Client: How does a nanobody grip a largely helical surface where acidic side chains, which are costly to take out of water, lie among greasy methionines, valines and prolines? That is the problem posed by this site on a YlxR domain-containing protein from Actinomycetes.

The target is: MRTCVGCRQCRPAAELVRLVADTGVNPPVVVIDHRKTMSGRGAWLHPDPECLGLAVQRKAFVRAFRIGGLTVDSDLLMREIESVATQRGRHKPATEEQVAEDMSTP

The starting nanobody is: QVQLVESGGGMVQPGGSLRLSCAASGFTFQYRYMSWVRRAPGKGPEWVSTISPSGATTNYADSVKGRFTISRDNAKNTLYLQMNSLKPEDTALYYCAARRSRRSLYHWGQGTQVTVSS

Backbone model:
Amino acid sequence: MRTCVGCRQCRPAAELVRLVADTGVNPPVVVIDHRKTMSGRGAWLHPDPECLGLAVQRKAFVRAFRIGGLTVDSDLLMREIESVATQRGRHKPATEEQVAEDMSTP
Amino acid sequence: QVQLVESGGGMVQPGGSLRLSCAASGFTFQYRYMSWVRRAPGKGPEWVSTISPSGATTNYADSVKGRFTISRDNAKNTLYLQMNSLKPEDTALYYCAARRSRRSLYHWGQGTQVTVSS
Repeated sequence: MRTCVGCRQCRPAAELVRLVADTGVNPPVVVIDHRKTMSGRGAWLHPDPECLGLAVQRKAFVRAFRIGGLTVDSDLLMREIESVATQRGRHKPATEEQVAEDMSTP
Repeated sequence: QVQLVESGGGMVQPGGSLRLSCAASGFTFQYRYMSWVRRAPGKGPEWVSTISPSGATTNYADSVKGRFTISRDNAKNTLYLQMNSLKPEDTALYYCAARRSRRSLYHWGQGTQVTVSS
């Protein structure tokens, strides 16, 4: 069980992606650890753009990794998160019926 | 709070083109899936297209594939729909929709009217 640094929900690690600070470059950069094999402190995140957005807004990676000069490329991470979400089916287009039922009139 | 304001509708002849815009405010636009939904007279809402937050993934209803192109400009908080080769059956009120959360609730605007008629 791991906590998503975006939405703060505790979920099985298999439902989340692991991110780590890659200190092999300067400045260090946040990357996705796809194989969950990279050493170092990890942060866990739903593969969901909304969770990434929350994590970036709350500076969750800076707090989690405690590394000076840490770079968070949110655009690159967003594209990678979208790719993982597609592979897992988490962002499938809403059906016509679902969109109609969920929409509210302004 | 959240506001979505559609514009760019109008009357065009069959085969014509229109570009719709949706100005967004009150939320972090760049992190949201955005959709176009249309409502023809006397009918319920019909999903038209969805674009991912980065713009890298787009999806379309079969009825509009090859004719419509969804795009976004995250720097301007604006969603677009380029509509080409318009047909009378495309006549509808077109709404911009923002996915609110993982719970699938949406915010949407007042709509902009598209009328395709000889």

Consultant: It needs polar partners for the acids and close packing for the rest. Every structure here, and every gain or loss in binding, is a computational estimate rather than a measurement. At the start, the binder's CDR1 loop lies against target Pro49, Gly53 and Met78, CDR2 meets target Glu82, CDR3 reaches target Asp48 and Asp102, and the framework covers target Val99 and Met103.

Client: The first trial changes binder Ser54 to Ile and Ala56 to Lys. Ser54 hydrogen-bonds to target Glu82 through both backbone and side chain, while Ala56 grazes it. True or false: predicted binding weakens.

Consultant: True, it is predicted to weaken. The variant has no reliable placement, so its contacts are unknown. Losing the small hydroxyl group beside that acid is one possible cause.

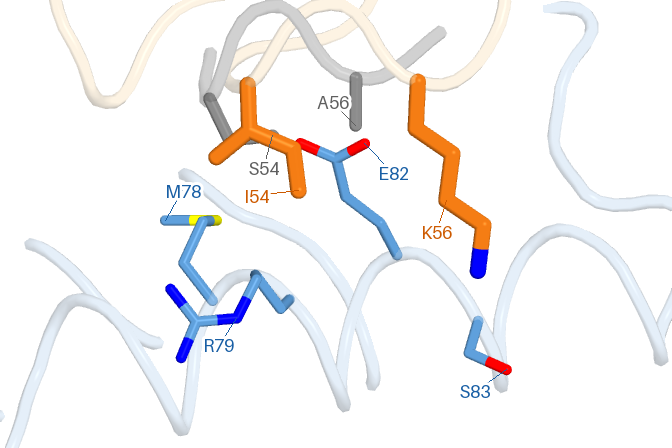
Ser54 to Ile and Ala56 to Lys, with old side chains gray, new ones orange, and target Met78, Arg79, Glu82 and Ser83 blue. Dashes in these pictures mark polar contacts in a single prediction; some don't hold up in repeat predictions, and the text doesn't count them.

Client: Assume we change Pro53 to Lys and Arg102 to Gln. The proline rests on target Pro49, Met78 and Glu82, and the arginine bonds to target Asp48 and Gln9. Is binding predicted to drop?

Consultant: Yes, it is predicted to drop, and no dependable pose emerges. A long, charged lysine may fit poorly in the proline's compact, partly greasy niche, though either edit could be responsible.

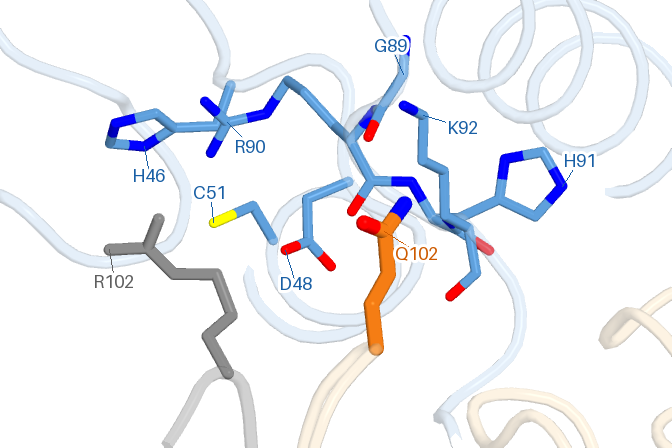
Arg102 to Gln near target His46, Asp48 and His91, with the variant laid onto the earlier pose.

Client: Would Ser54 to Ala with Ser104 to Asp be preferred over the start? These serines hydrogen-bond to target Glu82 and Gln98, respectively.

Consultant: No, the start is predicted to bind better. The pose is uncertain, but alanine lacks the hydroxyl, and aspartate may bring unwelcome charge toward an acidic helix.

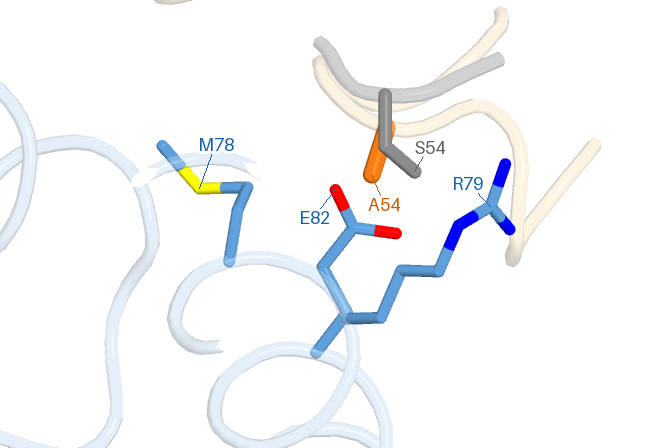
Ser54 to Ala beside target Met78, Arg79 and Glu82.

Client: Next are Arg99 to Tyr and Ser104 to Gly, in CDR3. Arg99 has no stable contact, and Ser104 bonds to target Gln98. True or false: modelled binding is weaker.

Consultant: False, it is modelled as tighter, and both edits carry forward. Tyr99 brushes target Glu50 and His91, and Gly104 brushes target Asp102. Elsewhere, binder Arg32 and Arg100 gain salt bridges to target Glu50, so the pair may help by letting the loops settle differently.

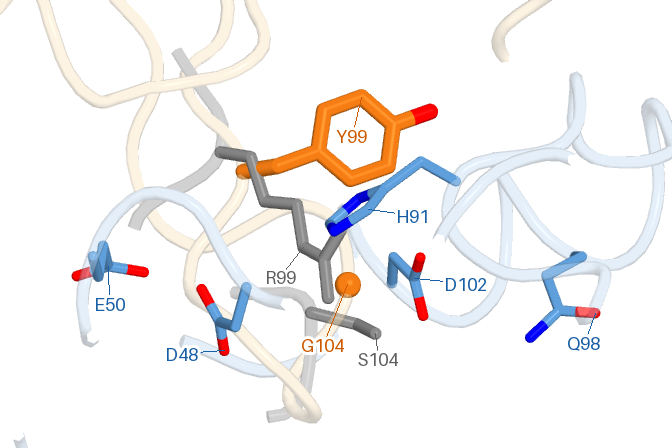
Arg99 to Tyr and Ser104 to Gly with target Glu50, His91, Gln98 and Asp102.

Client: Suppose we add Gly55 to Ser and Tyr106 to His. Neither old residue holds a contact in the best design so far. Does predicted binding fall?

Consultant: No, it is predicted to rise, and both edits stay. Neither new residue engages the target steadily, although binder Ser101 now rests against target Glu50. The contacts do little to explain the gain.

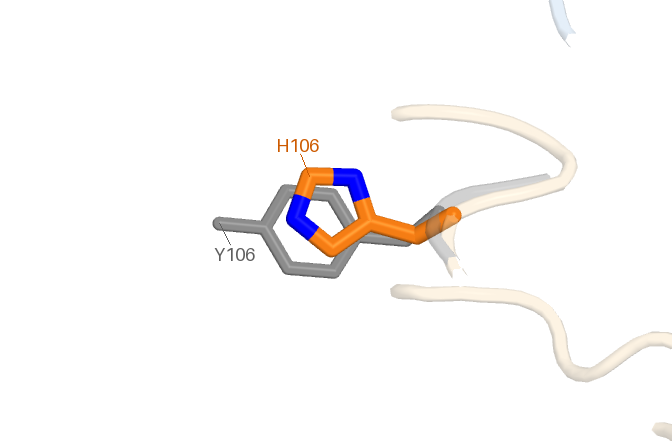
Tyr106 to His, with no target residue near enough to draw.

Client: Would Thr58 to Ile with Arg103 to Asp beat the best design so far? Thr58 has no lasting contact, and Arg103 just reaches target Asp102.

Consultant: No, the best design so far is expected to bind better. Ile58 finds no partner, Asp103 skims that same acid, and binder Tyr33 gains packing on target His91. These contacts give no clear cause.

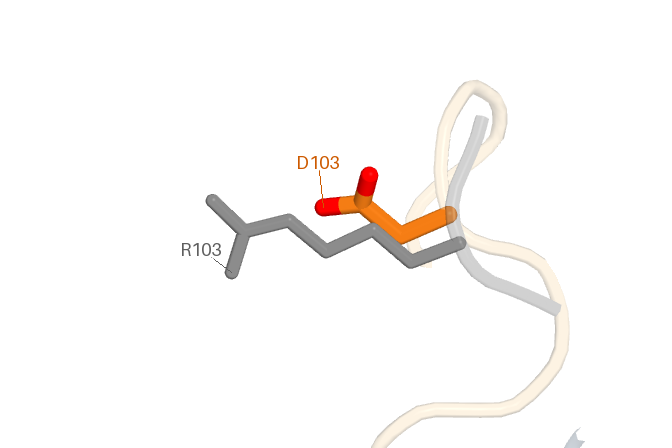
Arg103 to Asp, with no target residue within drawing range.

Client: Take Tyr33 to Phe and Ser54 to Tyr. Tyr33 lies on target Pro49, while Ser54 touches target Arg79 and bonds to Glu82. True or false: computed binding is weaker.

Consultant: True, it is computed to be far weaker. Phe33 keeps its packing. Tyr54 reaches target Asp75 and Met78 but holds Glu82 only through the backbone, and binder Pro53 loses target Met78. The large ring plausibly crowds this turn.

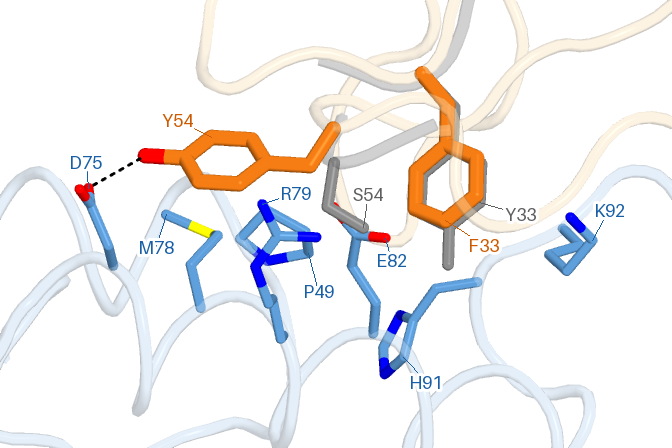
Ser54 to Tyr and Tyr33 to Phe among target Pro49, Asp75, Met78 and Glu82.

Client: Assume Tyr31 to Phe and Tyr99 to Arg. Tyr31 sits against target Gly53 and Met78, and Tyr99 by now hydrogen-bonds to the backbone of target Lys92 and Ala94. Is a drop predicted?

Consultant: Yes, a drop is predicted. Phe31 keeps its partners and adds target Val56, but Arg99 only grazes target Glu50 and His91. The backbone bonds go, as does binder Arg32's salt bridge, which suggests that the reversion contributes.

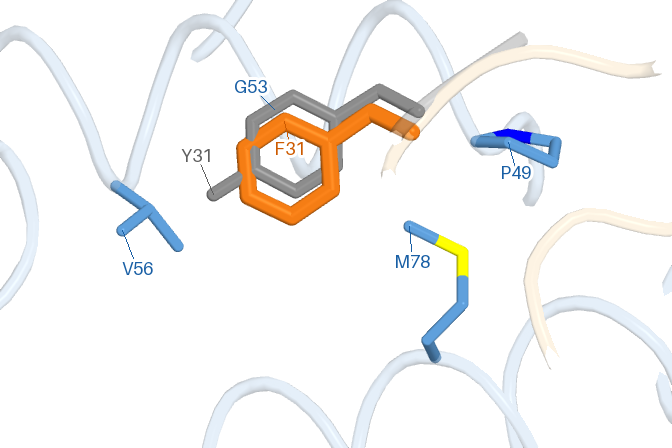
Tyr31 to Phe against target Pro49, Gly53, Val56 and Met78.

Client: Would Ser54 to Thr with Gly104 to Val be preferred? The serine holds target Glu82, and the glycine lightly touches target Asp102.

Consultant: No, the best design so far is predicted to bind far better. Thr54 preserves the hydrogen bonds and Val104 remains at the margin, yet binder Arg32 loses target Glu50 and binder Ser101 loses its bond to target Asp48. Both new side chains branch next to the backbone, which may distort the loops.

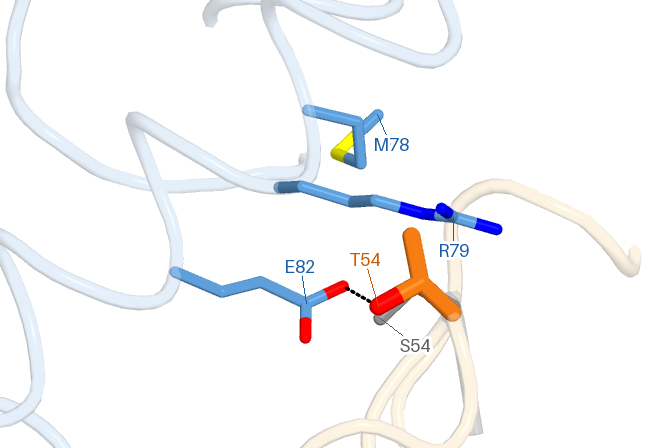
Ser54 to Thr beside target Met78, Arg79 and Glu82.

Client: Consider Tyr31 to Lys and Arg102 to Asn. The ring covers target Gly53 and Met78, and the arginine forms a salt bridge with target Asp48. True or false: expected affinity falls.

Consultant: True, it is expected to fall. The binder docks differently, with Lys31 lacking a stable partner and Asn102 brushing target Gln9. Giving up both the ring's packing and the charge pair may unseat it.

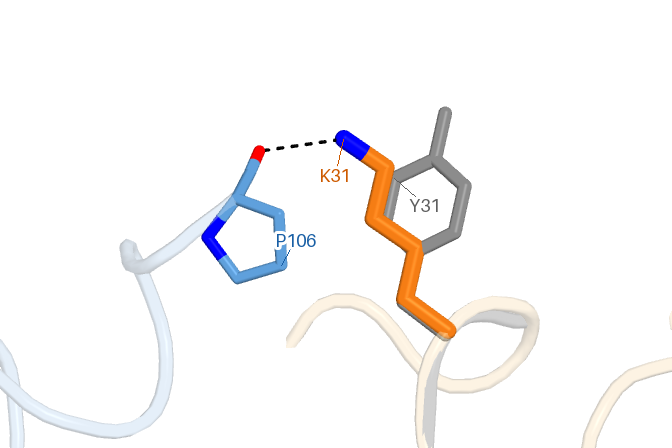
Tyr31 to Lys with target Pro106, the old binder laid onto the new pose.

Client: Suppose we change Ala56 to Arg and Gly104 to Asn. The old residues only skim target Glu82 and Asp102, respectively. Is binding predicted to decline?

Consultant: Yes, a decline is predicted. Arg56 grazes target Arg79, Glu82 and Ser83 without forming a salt bridge, and Asn104 grazes target Gln98 and Asp102. Binder Ser101 again loses its bond to target Asp48, so the extra bulk seems to disturb more than it adds.

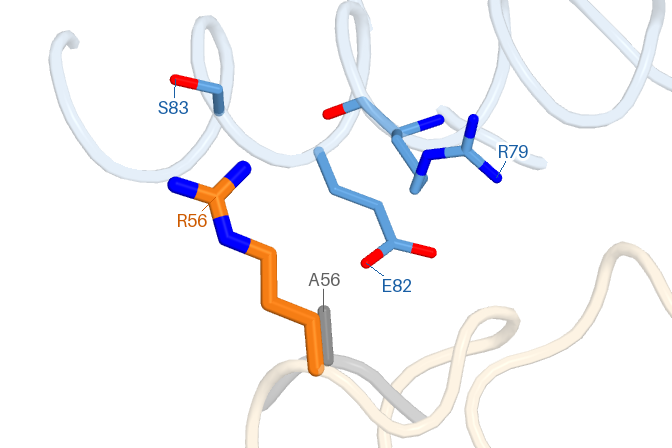
Ala56 to Arg near target Arg79, Glu82 and Ser83.

Client: Would Ser52 to Arg with Tyr99 to Trp engage the target better? Ser52 hydrogen-bonds to target Glu82, and Tyr99 to the backbone of target Lys92 and Ala94.

Consultant: No, predicted binding is far worse, with no trustworthy pose to inspect. Each edit replaces a bonding hydroxyl with something bulkier, so either could spoil the fit.

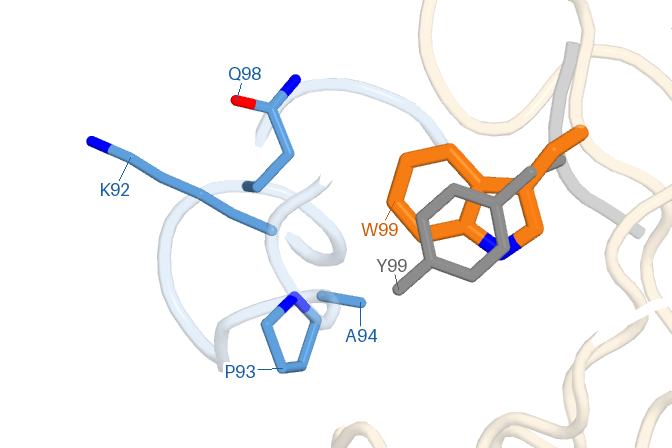
Tyr99 to Trp beside target Lys92, Pro93, Ala94 and Gln98.

Client: Now Tyr31 to Leu and Leu105 to Ser. Tyr31 contacts target Gly53 and Met78, while Leu105 lies against target Val99 and Asp102, bonding to the latter through its backbone. True or false: modelled binding loosens.

Consultant: True, it is modelled as looser. Leu31 touches target Glu50 and Gly53, and Ser105 has no steady partner. Binder positions 31 and 53 both lose target Met78, which may be the main cost.

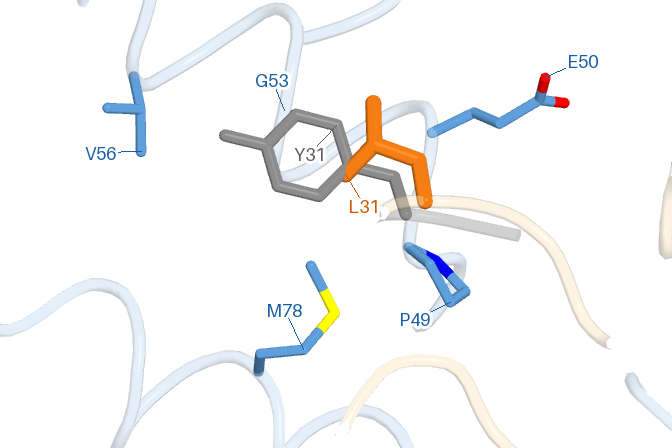
Tyr31 to Leu with target Glu50, Gly53 and Met78.

Client: Assume Arg103 to Asp and Leu105 to Ser together. Arg103 grazes target Asp102, and Leu105 holds target Val99 and Asp102. Is binding predicted to drop?

Consultant: No, it is predicted to rise, and this becomes the best design so far. Asp103 has no stable contact and Ser105 hardly any. However, binder His106 gains a hydrogen bond to target Asp102 and binder Tyr33 settles on target His91, while binder Arg102 gives up its salt bridge. CDR3 probably rearranges. Each edit appears earlier in a losing pair, so a pair's result need not apply to its members.

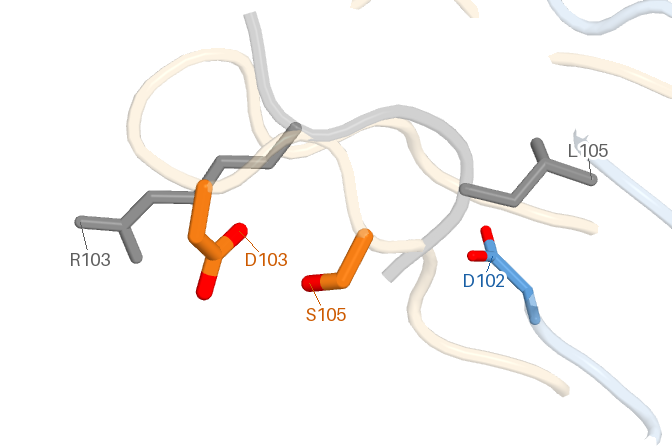
Leu105 to Ser and Arg103 to Asp near target Asp102, the old binder laid onto the new pose.

Client: Would Tyr31 to Gln with Gly104 to His be preferred over that design? Tyr31 still meets target Gly53 and Met78, and the backbone of Gly104 now bonds to target Gln98.

Consultant: No, the best design so far is computed to bind better. Gln31 trades target Met78 for Glu50, and His104 loses the backbone bond, merely brushing target Asp102. Either loss could matter.

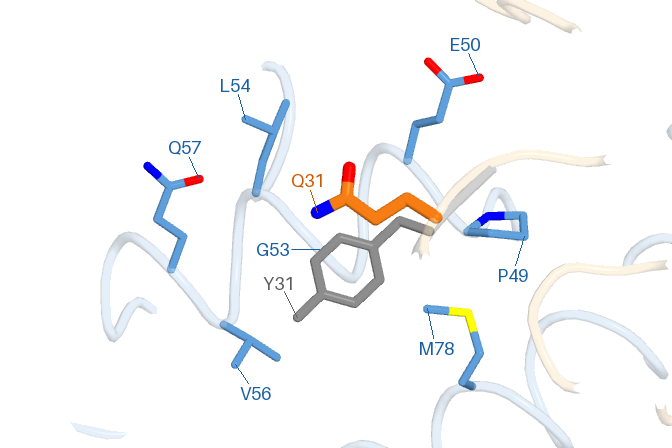
Tyr31 to Gln among target Glu50, Gly53, Gln57 and Met78.

Client: Take Tyr31 to Phe and His106 to Leu. Tyr31 rests on target Gly53 and Met78, and His106 bonds to target Asp102 through backbone and side chain. True or false: predicted affinity is lower.

Consultant: True, it is predicted to be much lower. Phe31 retains its packing, whereas Leu106 leans on target Asp102 without hydrogen bonds. Binder Ser101 also loses its bonds to target Glu50. Leaving those acids without these partners is a likely cost.

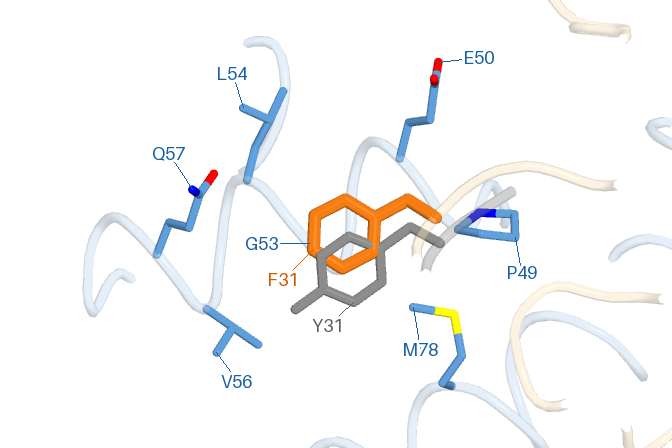
Tyr31 to Phe with target Glu50, Gly53, Val56 and Met78.

Client: Suppose Thr28 to Val and Ser101 to Pro are introduced. Thr28 just reaches target Gln57, and Ser101 hydrogen-bonds to target Asp48 and Glu50. Is binding expected to fall?

Consultant: Yes, it is expected to fall sharply. Neither new residue keeps a contact. Proline has neither a hydroxyl nor a backbone NH to offer those acids, which probably outweighs a salt bridge gained between binder Arg100 and target Glu50.

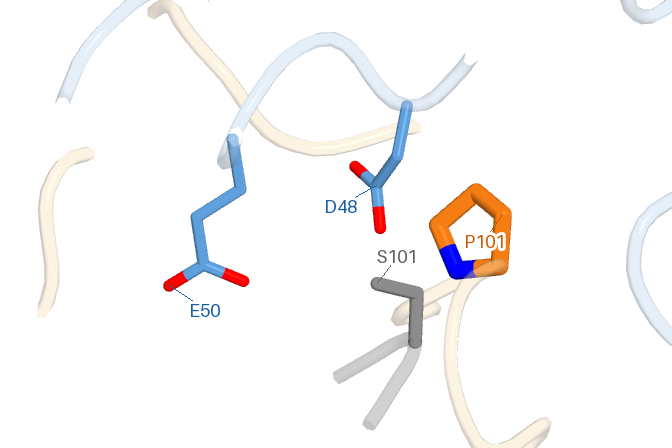
Ser101 to Pro beside target Asp48 and Glu50.

Client: Would Tyr31 to Pro with Thr50 to Ser be favored? Tyr31 covers target Gly53 and Met78, and Thr50 sits on target Pro93.

Consultant: No, the best design so far is predicted to bind much better. Pro31 moves onto target Pro49 and Glu50, Ser50 bonds to the backbone of target Ala94, and binder Pro45 loses target Val99. The smaller residues seem to sacrifice useful packing.

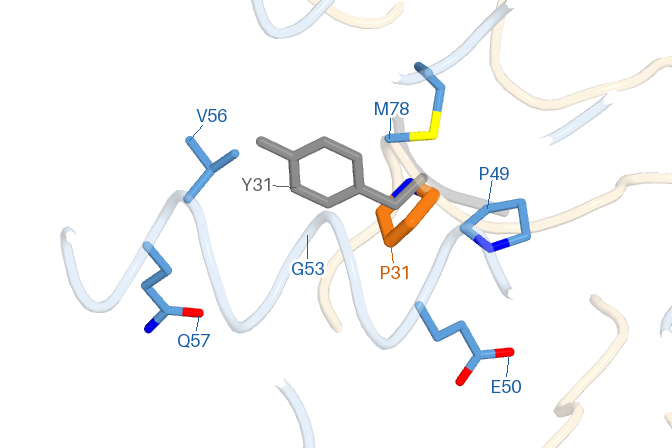
Tyr31 to Pro among target Pro49, Glu50, Gly53 and Met78.

Client: Which design comes out best overall?

Consultant: The one combining Gly55 to Ser, Arg99 to Tyr, Arg103 to Asp, Ser104 to Gly, Leu105 to Ser and Tyr106 to His. It is predicted to bind far better than the start, with moderate confidence in its modelled interface.

Its sequence is: QVQLVESGGGMVQPGGSLRLSCAASGFTFQYRYMSWVRRAPGKGPEWVSTISPSSATTNYADSVKGRFTISRDNAKNTLYLQMNSLKPEDTALYYCAAYRSRDGSHHWGQGTQVTVSS

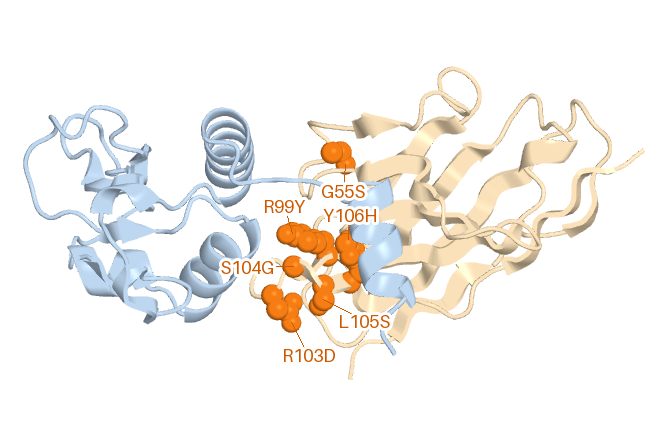
The whole final complex, with the target pale blue, the binder pale orange and side chains that differ from the start as orange spheres.

Client: So what does this target want from a binder?

Consultant: The predictions favor compact hydrogen-bond donors at its acids: binder Ser52 and Ser54 at target Glu82, binder Ser101 at target Asp48 and Glu50, and binder His106 at target Asp102. Binder Arg32 adds a salt bridge to target Glu50.

They also favor nonpolar packing around those bonds. Binder Tyr31 and Pro53 cover target Met78, binder Tyr33 covers target Pro49, and the framework's Val37, Pro45, Tyr95 and Trp108 form a patch against target Val99 and Met103. In CDR3, the preferred combination has tyrosine at 99, glycine at 104, and Asp103 together with Ser105, perhaps for the loop shape they allow.

Because the edits come in pairs, each single preference is an inference. Still, the predictions argue against enlarging binder positions 52, 54 or 104, replacing Tyr31, removing the donors at 101 or 106, and adding lysine or arginine simply because the target site is acidic.